Researcher: The target is an ATPase from Photobacterium.

Target sequence: MKIETLRDVLHWTREFHQYLASCLQHGVDENASERAKLLLQYLGEHEQRLVKTLKGFEKGADKNALDTWCYDYLDKNPIHHDIQCESAFSNLEPADIITEIVTLHQQLTELYRYLQSRAESTSSRELLAQMAELEKHEAMLMVHSANRFQDM

Starting binder: NKMKKKFEKVRKKLLKAASKLKNKKLAKKLKKVLDKKPKGVKTDDDYRQYMVKLFTKILRIRSDHVSFDDISDEDAEVIEIIMDGFEEILAED

Backbone model:
Amino acid sequence: MKIETLRDVLHWTREFHQYLASCLQHGVDENASERAKLLLQYLGEHEQRLVKTLKGFEKGADKNALDTWCYDYLDKNPIHHDIQCESAFSNLEPADIITEIVTLHQQLTELYRYLQSRAESTSSRELLAQMAELEKHEAMLMVHSANRFQDM
Amino acid sequence: NKMKKKFEKVRKKLLKAASKLKNKKLAKKLKKVLDKKPKGVKTDDDYRQYMVKLFTKILRIRSDHVSFDDISDEDAEVIEIIMDGFEEILAED
Repeated sequence: MKIETLRDVLHWTREFHQYLASCLQHGVDENASERAKLLLQYLGEHEQRLVKTLKGFEKGADKNALDTWCYDYLDKNPIHHDIQCESAFSNLEPADIITEIVTLHQQLTELYRYLQSRAESTSSRELLAQMAELEKHEAMLMVHSANRFQDM
Repeated sequence: NKMKKKFEKVRKKLLKAASKLKNKKLAKKLKKVLDKKPKGVKTDDDYRQYMVKLFTKILRIRSDHVSFDDISDEDAEVIEIIMDGFEEILAED
């Protein structure tokens, strides 16, 4: 996917979280640990809700912010991931599953903060701050909530 | 205006949920944000933009309390219900 505008970055982000949700569901099917399966199911549902939120941001965010050109900031460092669903979560213990998800969200948080530091318009900076907060907060909630399923 | 009706229905539901929060400082912050009537918001697109801004304010309030470990499991569930309500409307055409 070629990334030219902030709209493209949000679209890529939504596609990534959709893919991640699918990988988590695959892990539910393949992981031998019942505790890991419960966590994977919970995290997959969280990622699916995040996909819905991102669809809303693509529709409702400021149009000028979404159409902001960002190619020059990403040309030398294209956005990508290395996740292979077949193996990503199949053999991980719950603590490692949480660490992996948090790391991925932190990388996206850092991407949006980097773009924010380069943004020149108020509307672009606001959108990018919103995206960084979304990724950061979802990771924080996932860690907080993981303790809750142990009490069930 | 379809989006106005959907927004007001969700806002009413979210205000009711906020009144169930145990942390009264958190509840006051959320009610203040939710009670604020949109000014200059008329079209469906205006309401979508307003809802994105409102969602972000709620997200920040939630993040502050989660960051300081100042949120119970029960209150976290109430906040999740609030966020789900916005996500459903934001995702609709």

Modeller: All structures and binding effects here are inferred by computation, not measured.

Researcher: The first round swaps F55Q and S63Q into the binder. Phe55 rests against target Thr53 and Phe57, and Ser63 against target His137. What happens?

Modeller: The pair is predicted to weaken binding greatly. No reliable pose emerges, so the new contacts are unknown. Replacing an interface aromatic with a polar amide may cost hydrophobic packing, but either swap could be responsible.

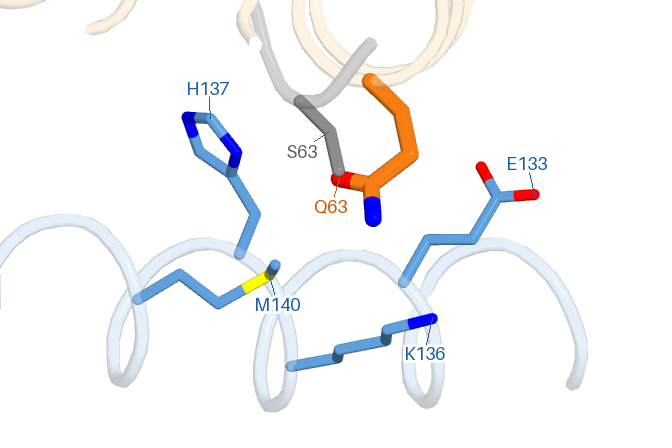
S63Q with target Glu133, Lys136, His137 and Met140, showing the old side chain in gray, the new in orange and target residues in blue. Each close-up shows one of several predicted models, with close polar atoms joined by dashes; a bond that most other predictions lack is treated as absent in the text.

Researcher: Next come A76E, A91R, E92R and D93L. Ala76 has no steady partner, and Ala91 touches target Lys52. Target Lys59 hydrogen-bonds to Ala91's backbone, grazes Glu92 and salt-bridges Asp93.

Modeller: The predicted effect is negative. In a shifted pose, Glu76 grazes target His144, Arg92 is free and Leu93 meets target Gly56. Arg91 hydrogen-bonds to target Thr53 but lies against Arg49 and Lys52. Adding positive charge and removing acids probably suits this basic patch poorly.

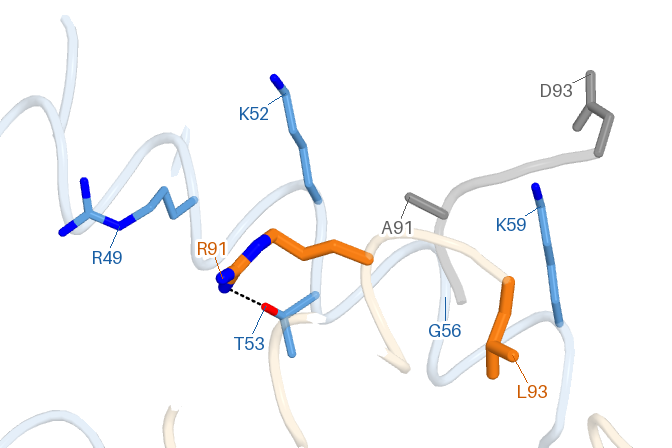
A91R and D93L with target Arg49, Lys52, Thr53, Gly56 and Lys59.

Researcher: What about T56R and S63T? Thr56 contacts target Gln130, and Ser63 target His137.

Modeller: They are predicted to weaken binding sharply, leaving no dependable pose. Both add bulk, so crowding is plausible, though no contacts confirm it.

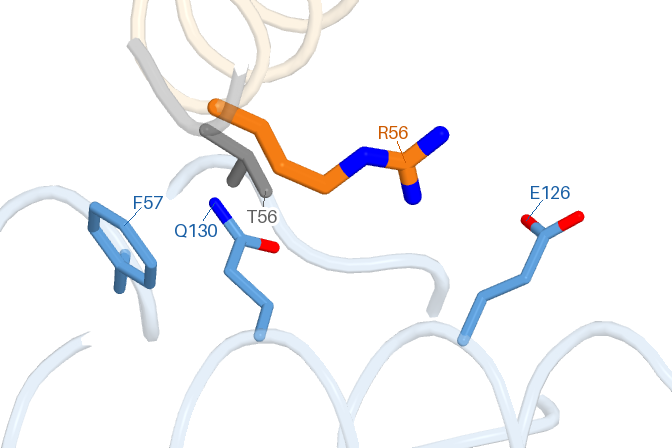
T56R with target Phe57, Glu126 and Gln130.

Researcher: Now K53M, V66A, E80D and A91G. On the target, Lys53 grazes Glu126, Val66 touches Met140, Glu80 salt-bridges Arg49, and Ala91 meets Lys52 and Lys59.

Modeller: This set is predicted to weaken binding. Met53 and Ala66 have no steady partners, Gly91 only skims the target, and Asp80 touches target Leu141 without the salt bridge. The shorter side chains may lack the reach.

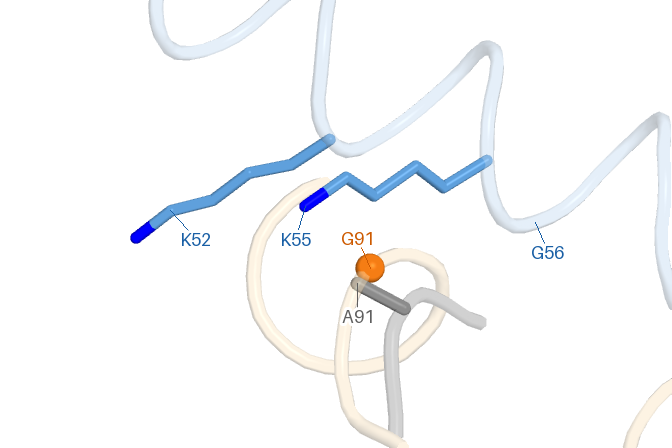
A91G with target Lys52, Lys55 and Gly56.

Researcher: And R60F with R62I? Arg60 brushes target Glu133, while Arg62 salt-bridges target Glu138.

Modeller: Predicted binding is essentially unchanged, so the starting binder remains the working design. The pose shifts, with Phe60 against target Ala129 and Glu133, and Ile62 against target His137. New packing may offset the lost salt bridge.

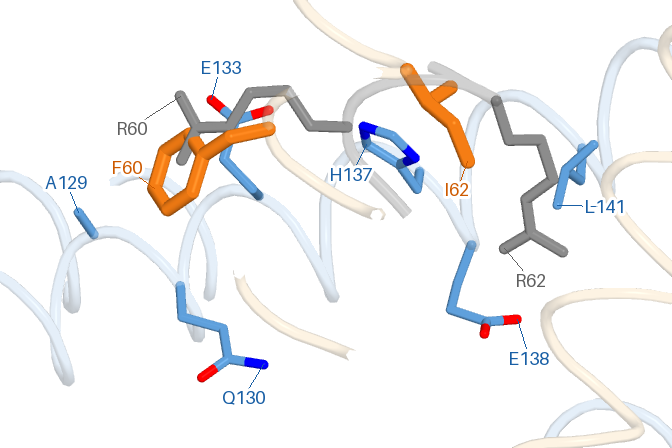
R60F and R62I with target Ala129, Glu133, His137 and Glu138.

Researcher: How do S63Y and A76L fare? Ser63 touches target His137, and Ala76 has no lasting contact.

Modeller: Their predicted effect is negative, although Tyr63 hydrogen-bonds to target Lys136 and Leu76 reaches target Leu141 and His144. The pose shifts, and binder Phe55 leaves target Thr53 and Phe57. The larger residues may gain local contacts at the expense of others.

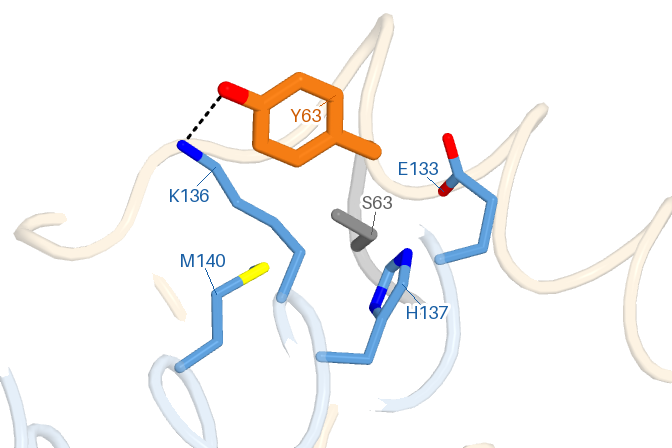
S63Y with target Glu133, Lys136, His137 and Met140.

Researcher: Then Q49R and I89L. Binder Gln49 skims target Gly60, and Ile89 has no steady partner.

Modeller: These are predicted to weaken binding. The new arginine settles against target Gly60, while Leu89 stays unengaged. The binder shifts and its Arg62 loses the salt bridge to target Glu138, but the contacts give no clear cause.

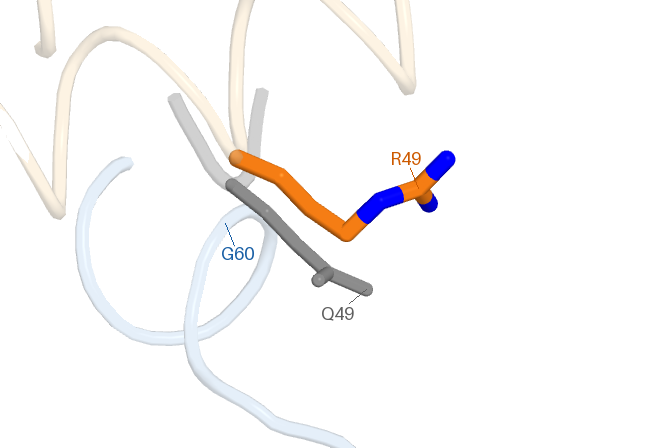
Q49R with target Gly60.

Researcher: What of M83S and I89M? Neither old residue touches the target consistently.

Modeller: Together they are predicted to strengthen binding, and both enter the working design. Ser83 hydrogen-bonds to target His137, while Met89 finds no steady partner. The pose shifts, binder Ser63 bonds to target Glu133, and binder Phe68 meets target Met140. A small polar residue at 83 may let the helices seat better, though its effect is not isolated.

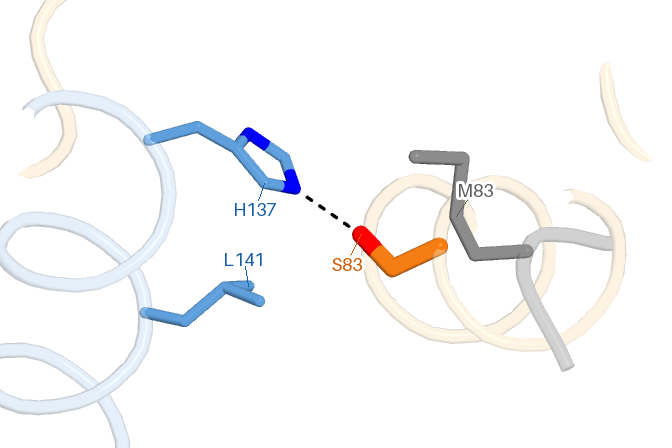
M83S with target His137 and Leu141.

Researcher: From there, the round is Q49R with L59Y. Gln49 now rests on target Gly60, and Leu59 on target Glu133, Leu134 and His137.

Modeller: The predicted effect is strongly negative. The arginine keeps the Gly60 contact, and Tyr59 retains Leu134 and His137 while hydrogen-bonding to target Glu138. However, binder Ser83 loses its bond to target His137, and binder Leu90 separates from target Gly56. Those losses may outweigh the new bond.

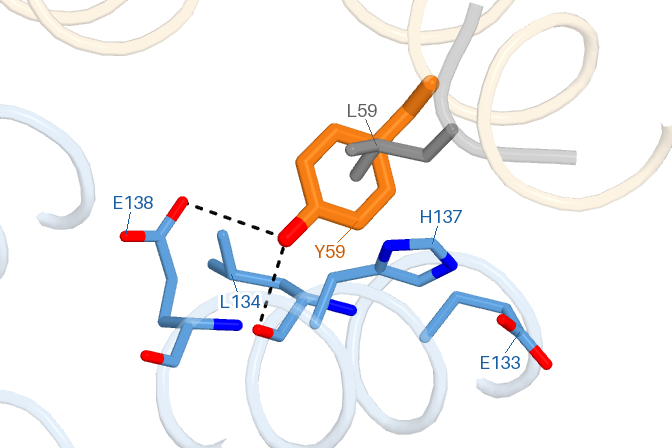
L59Y with target Glu133, Leu134, His137 and Glu138.

Researcher: Suppose L59Y comes with F68P instead. Leu59 has those same contacts, and Phe68 lies against target Met140.

Modeller: That is predicted to weaken binding substantially. Tyr59 touches target Leu134 and His137, and Pro68 keeps Met140, but binder Leu90 again leaves target Gly56. The tyrosine may be hard to accommodate in this pose, or proline may strain the loop.

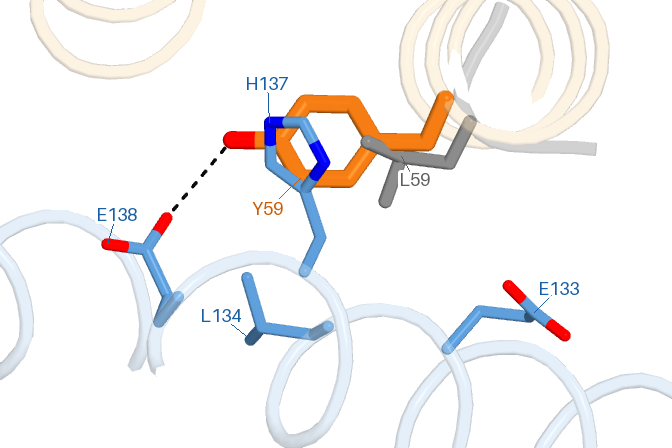
L59Y beside target Glu133, Leu134, His137 and Glu138.

Researcher: Next are R60E, A76G, E80Q and E87K. Arg60, Glu80 and Glu87 salt-bridge target Glu126, Arg148 and Arg49, respectively. Ala76 touches target His144, and Glu87 also meets target Thr53.

Modeller: The predicted effect is positive, and all four join the working design. Glu60 is unengaged, Gly76 grazes target His144, and Gln80 lies on target Leu141. Lys87 hydrogen-bonds to target His46 and salt-bridges target Glu138. That acid lies close to Glu87 in the starting complex, so reversing the charge plausibly helps, though the credit is shared.

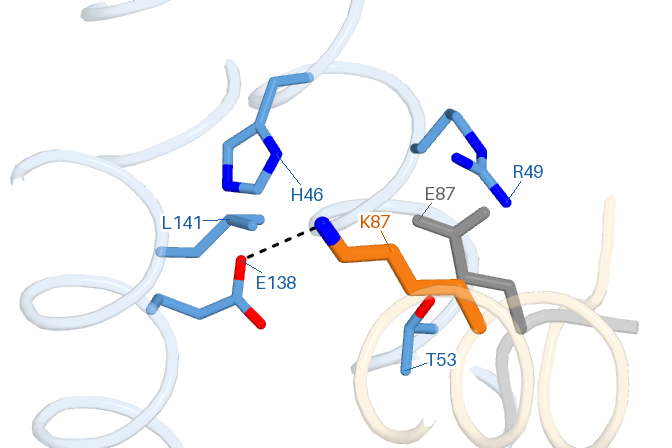
E87K with target His46, Arg49, Thr53 and Glu138.

Researcher: What about Q49R with V52F? Both old residues touch target Gly60, and Val52 also meets target Phe57.

Modeller: The pair is predicted to weaken binding severely, with no trustworthy pose. Phenylalanine may be too large for valine's place, but every round with Q49R so far has lost ground, so the cause stays open.

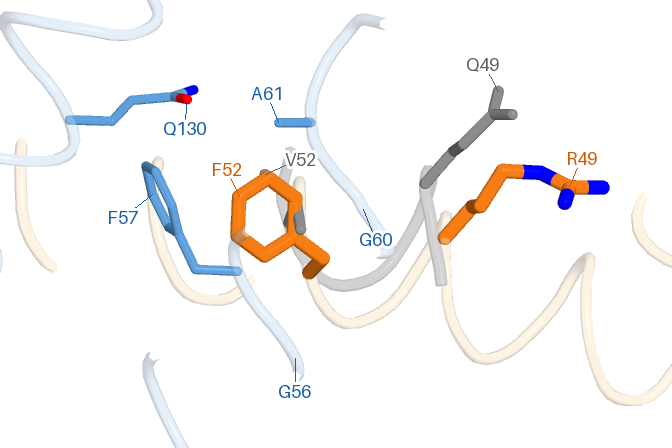
V52F and Q49R with target Gly56, Phe57, Gly60 and Ala61.

Researcher: Now L59Y comes with L90G. Leu59 contacts target Glu133 and His137, while Leu90 only brushes target Lys52, Thr53, Gly56 and Phe57.

Modeller: This combination is predicted to strengthen binding and becomes the working design. Tyr59 lies across target Glu133, Leu134 and His137, and Gly90's backbone hydrogen-bonds to target Lys59. As the pose shifts, binder Ser63 bonds to target Lys136, and binder Ile71 engages target His144. Removing the side chain at 90 may permit a pose that fits tyrosine, although the four swaps adopted since its earlier rounds could also matter.

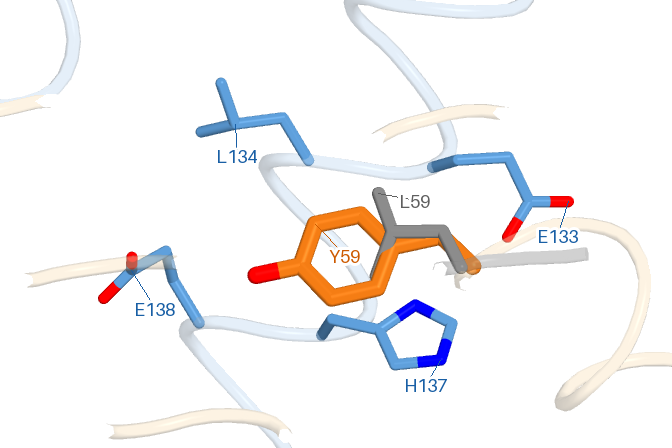
L59Y among target Glu133, Leu134, His137 and Glu138.

Researcher: Then I79L, Q80M, F86E and K87Q. Ile79 touches target His137 and Leu141, Gln80 also Leu141, and Phe86 target Thr53, Phe57 and Leu134. Lys87 now sits against target Lys52 and Thr53, near Arg49.

Modeller: Here the predicted effect is large and negative. Leu79 and Met80 keep similar contacts, and Gln87 hydrogen-bonds to target Arg49. Glu86 loses target Phe57 and Leu134 and approaches target Glu138. Trading hydrophobic packing for charge repulsion is a likely contributor.

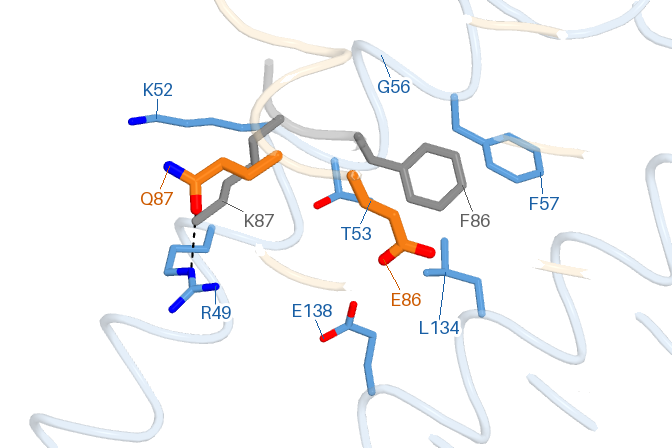
K87Q and F86E with target Arg49, Thr53, Phe57, Leu134 and Glu138.

Researcher: And Y59L, I71P, S72G and F86H? Tyr59 and Phe86 have the contacts just described. Ile71 touches target Met140 and His144, bonding to the latter through its backbone, and Ser72 grazes that histidine.

Modeller: They are predicted to weaken binding greatly. The binder adopts a different pose, with Leu59 on target Gln130 and His86 against target Phe57 and Gly60, hydrogen-bonded to Gln130. Pro71 and Gly72 make no steady contact. Losing both the aromatic packing and the loop's hold may explain the move.

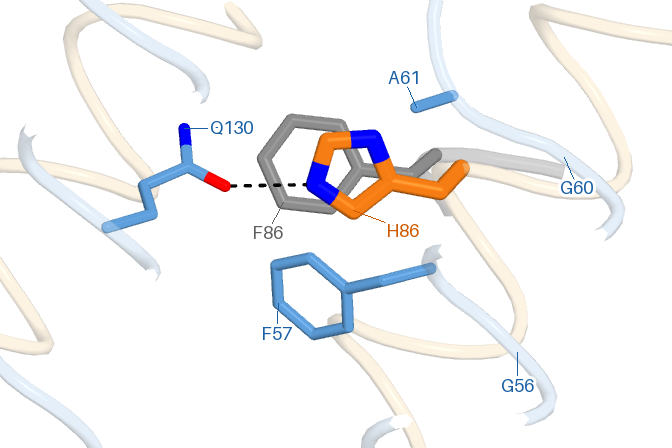
F86H with target Gly56, Phe57, Gly60 and Gln130, the old binder laid onto the new pose.

Researcher: Which design comes out best overall?

Modeller: The one carrying L59Y, R60E, A76G, E80Q, M83S, E87K, I89M and L90G. Together these are predicted to strengthen binding greatly over the start, with a confidently modelled interface.

Final binder: NKMKKKFEKVRKKLLKAASKLKNKKLAKKLKKVLDKKPKGVKTDDDYRQYMVKLFTKIYEIRSDHVSFDDISDEDGEVIQIISDGFKEMGAED

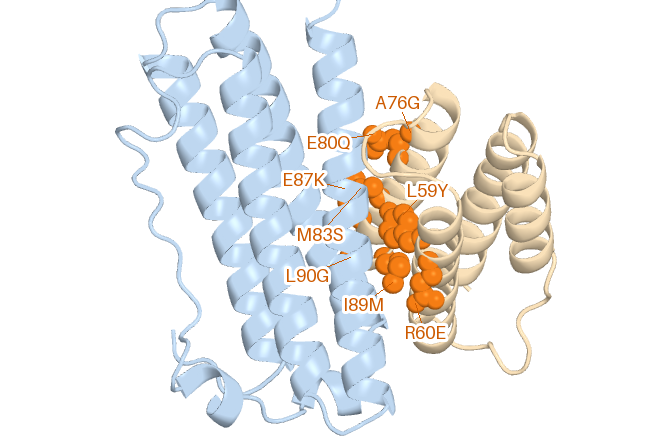
The final complex, with the target pale blue, the binder pale orange and side chains that differ from the start as orange spheres.

Researcher: What does this target want from a binder?

Modeller: The predictions favor a hydrophobic center: compact Val52 against target Phe57 and Gly60, aromatic Phe86 against target Phe57 and Leu134, and Tyr59 along target His137, at least when accompanied by Gly90. In the binder's loop, nonpolar Phe68 and Ile71 cover target Met140.

Around these, they favor small polar residues: Thr56 by target Gln130, Ser63 bonding to target Glu133 and Lys136, and Ser83 to target Thr53 and Glu138. Binder Asp73 supplies an acid for target Arg148. Lys87 belongs to a favored set, although its salt bridge is absent from the final pose.

They disfavor combinations with extra bulk at binder positions 52, 56 or 63, polar replacements for Phe55 or Phe86, proline at 68 or 71, or arginine at 49 or 91. No swap appears alone, so each preference may depend on its companions.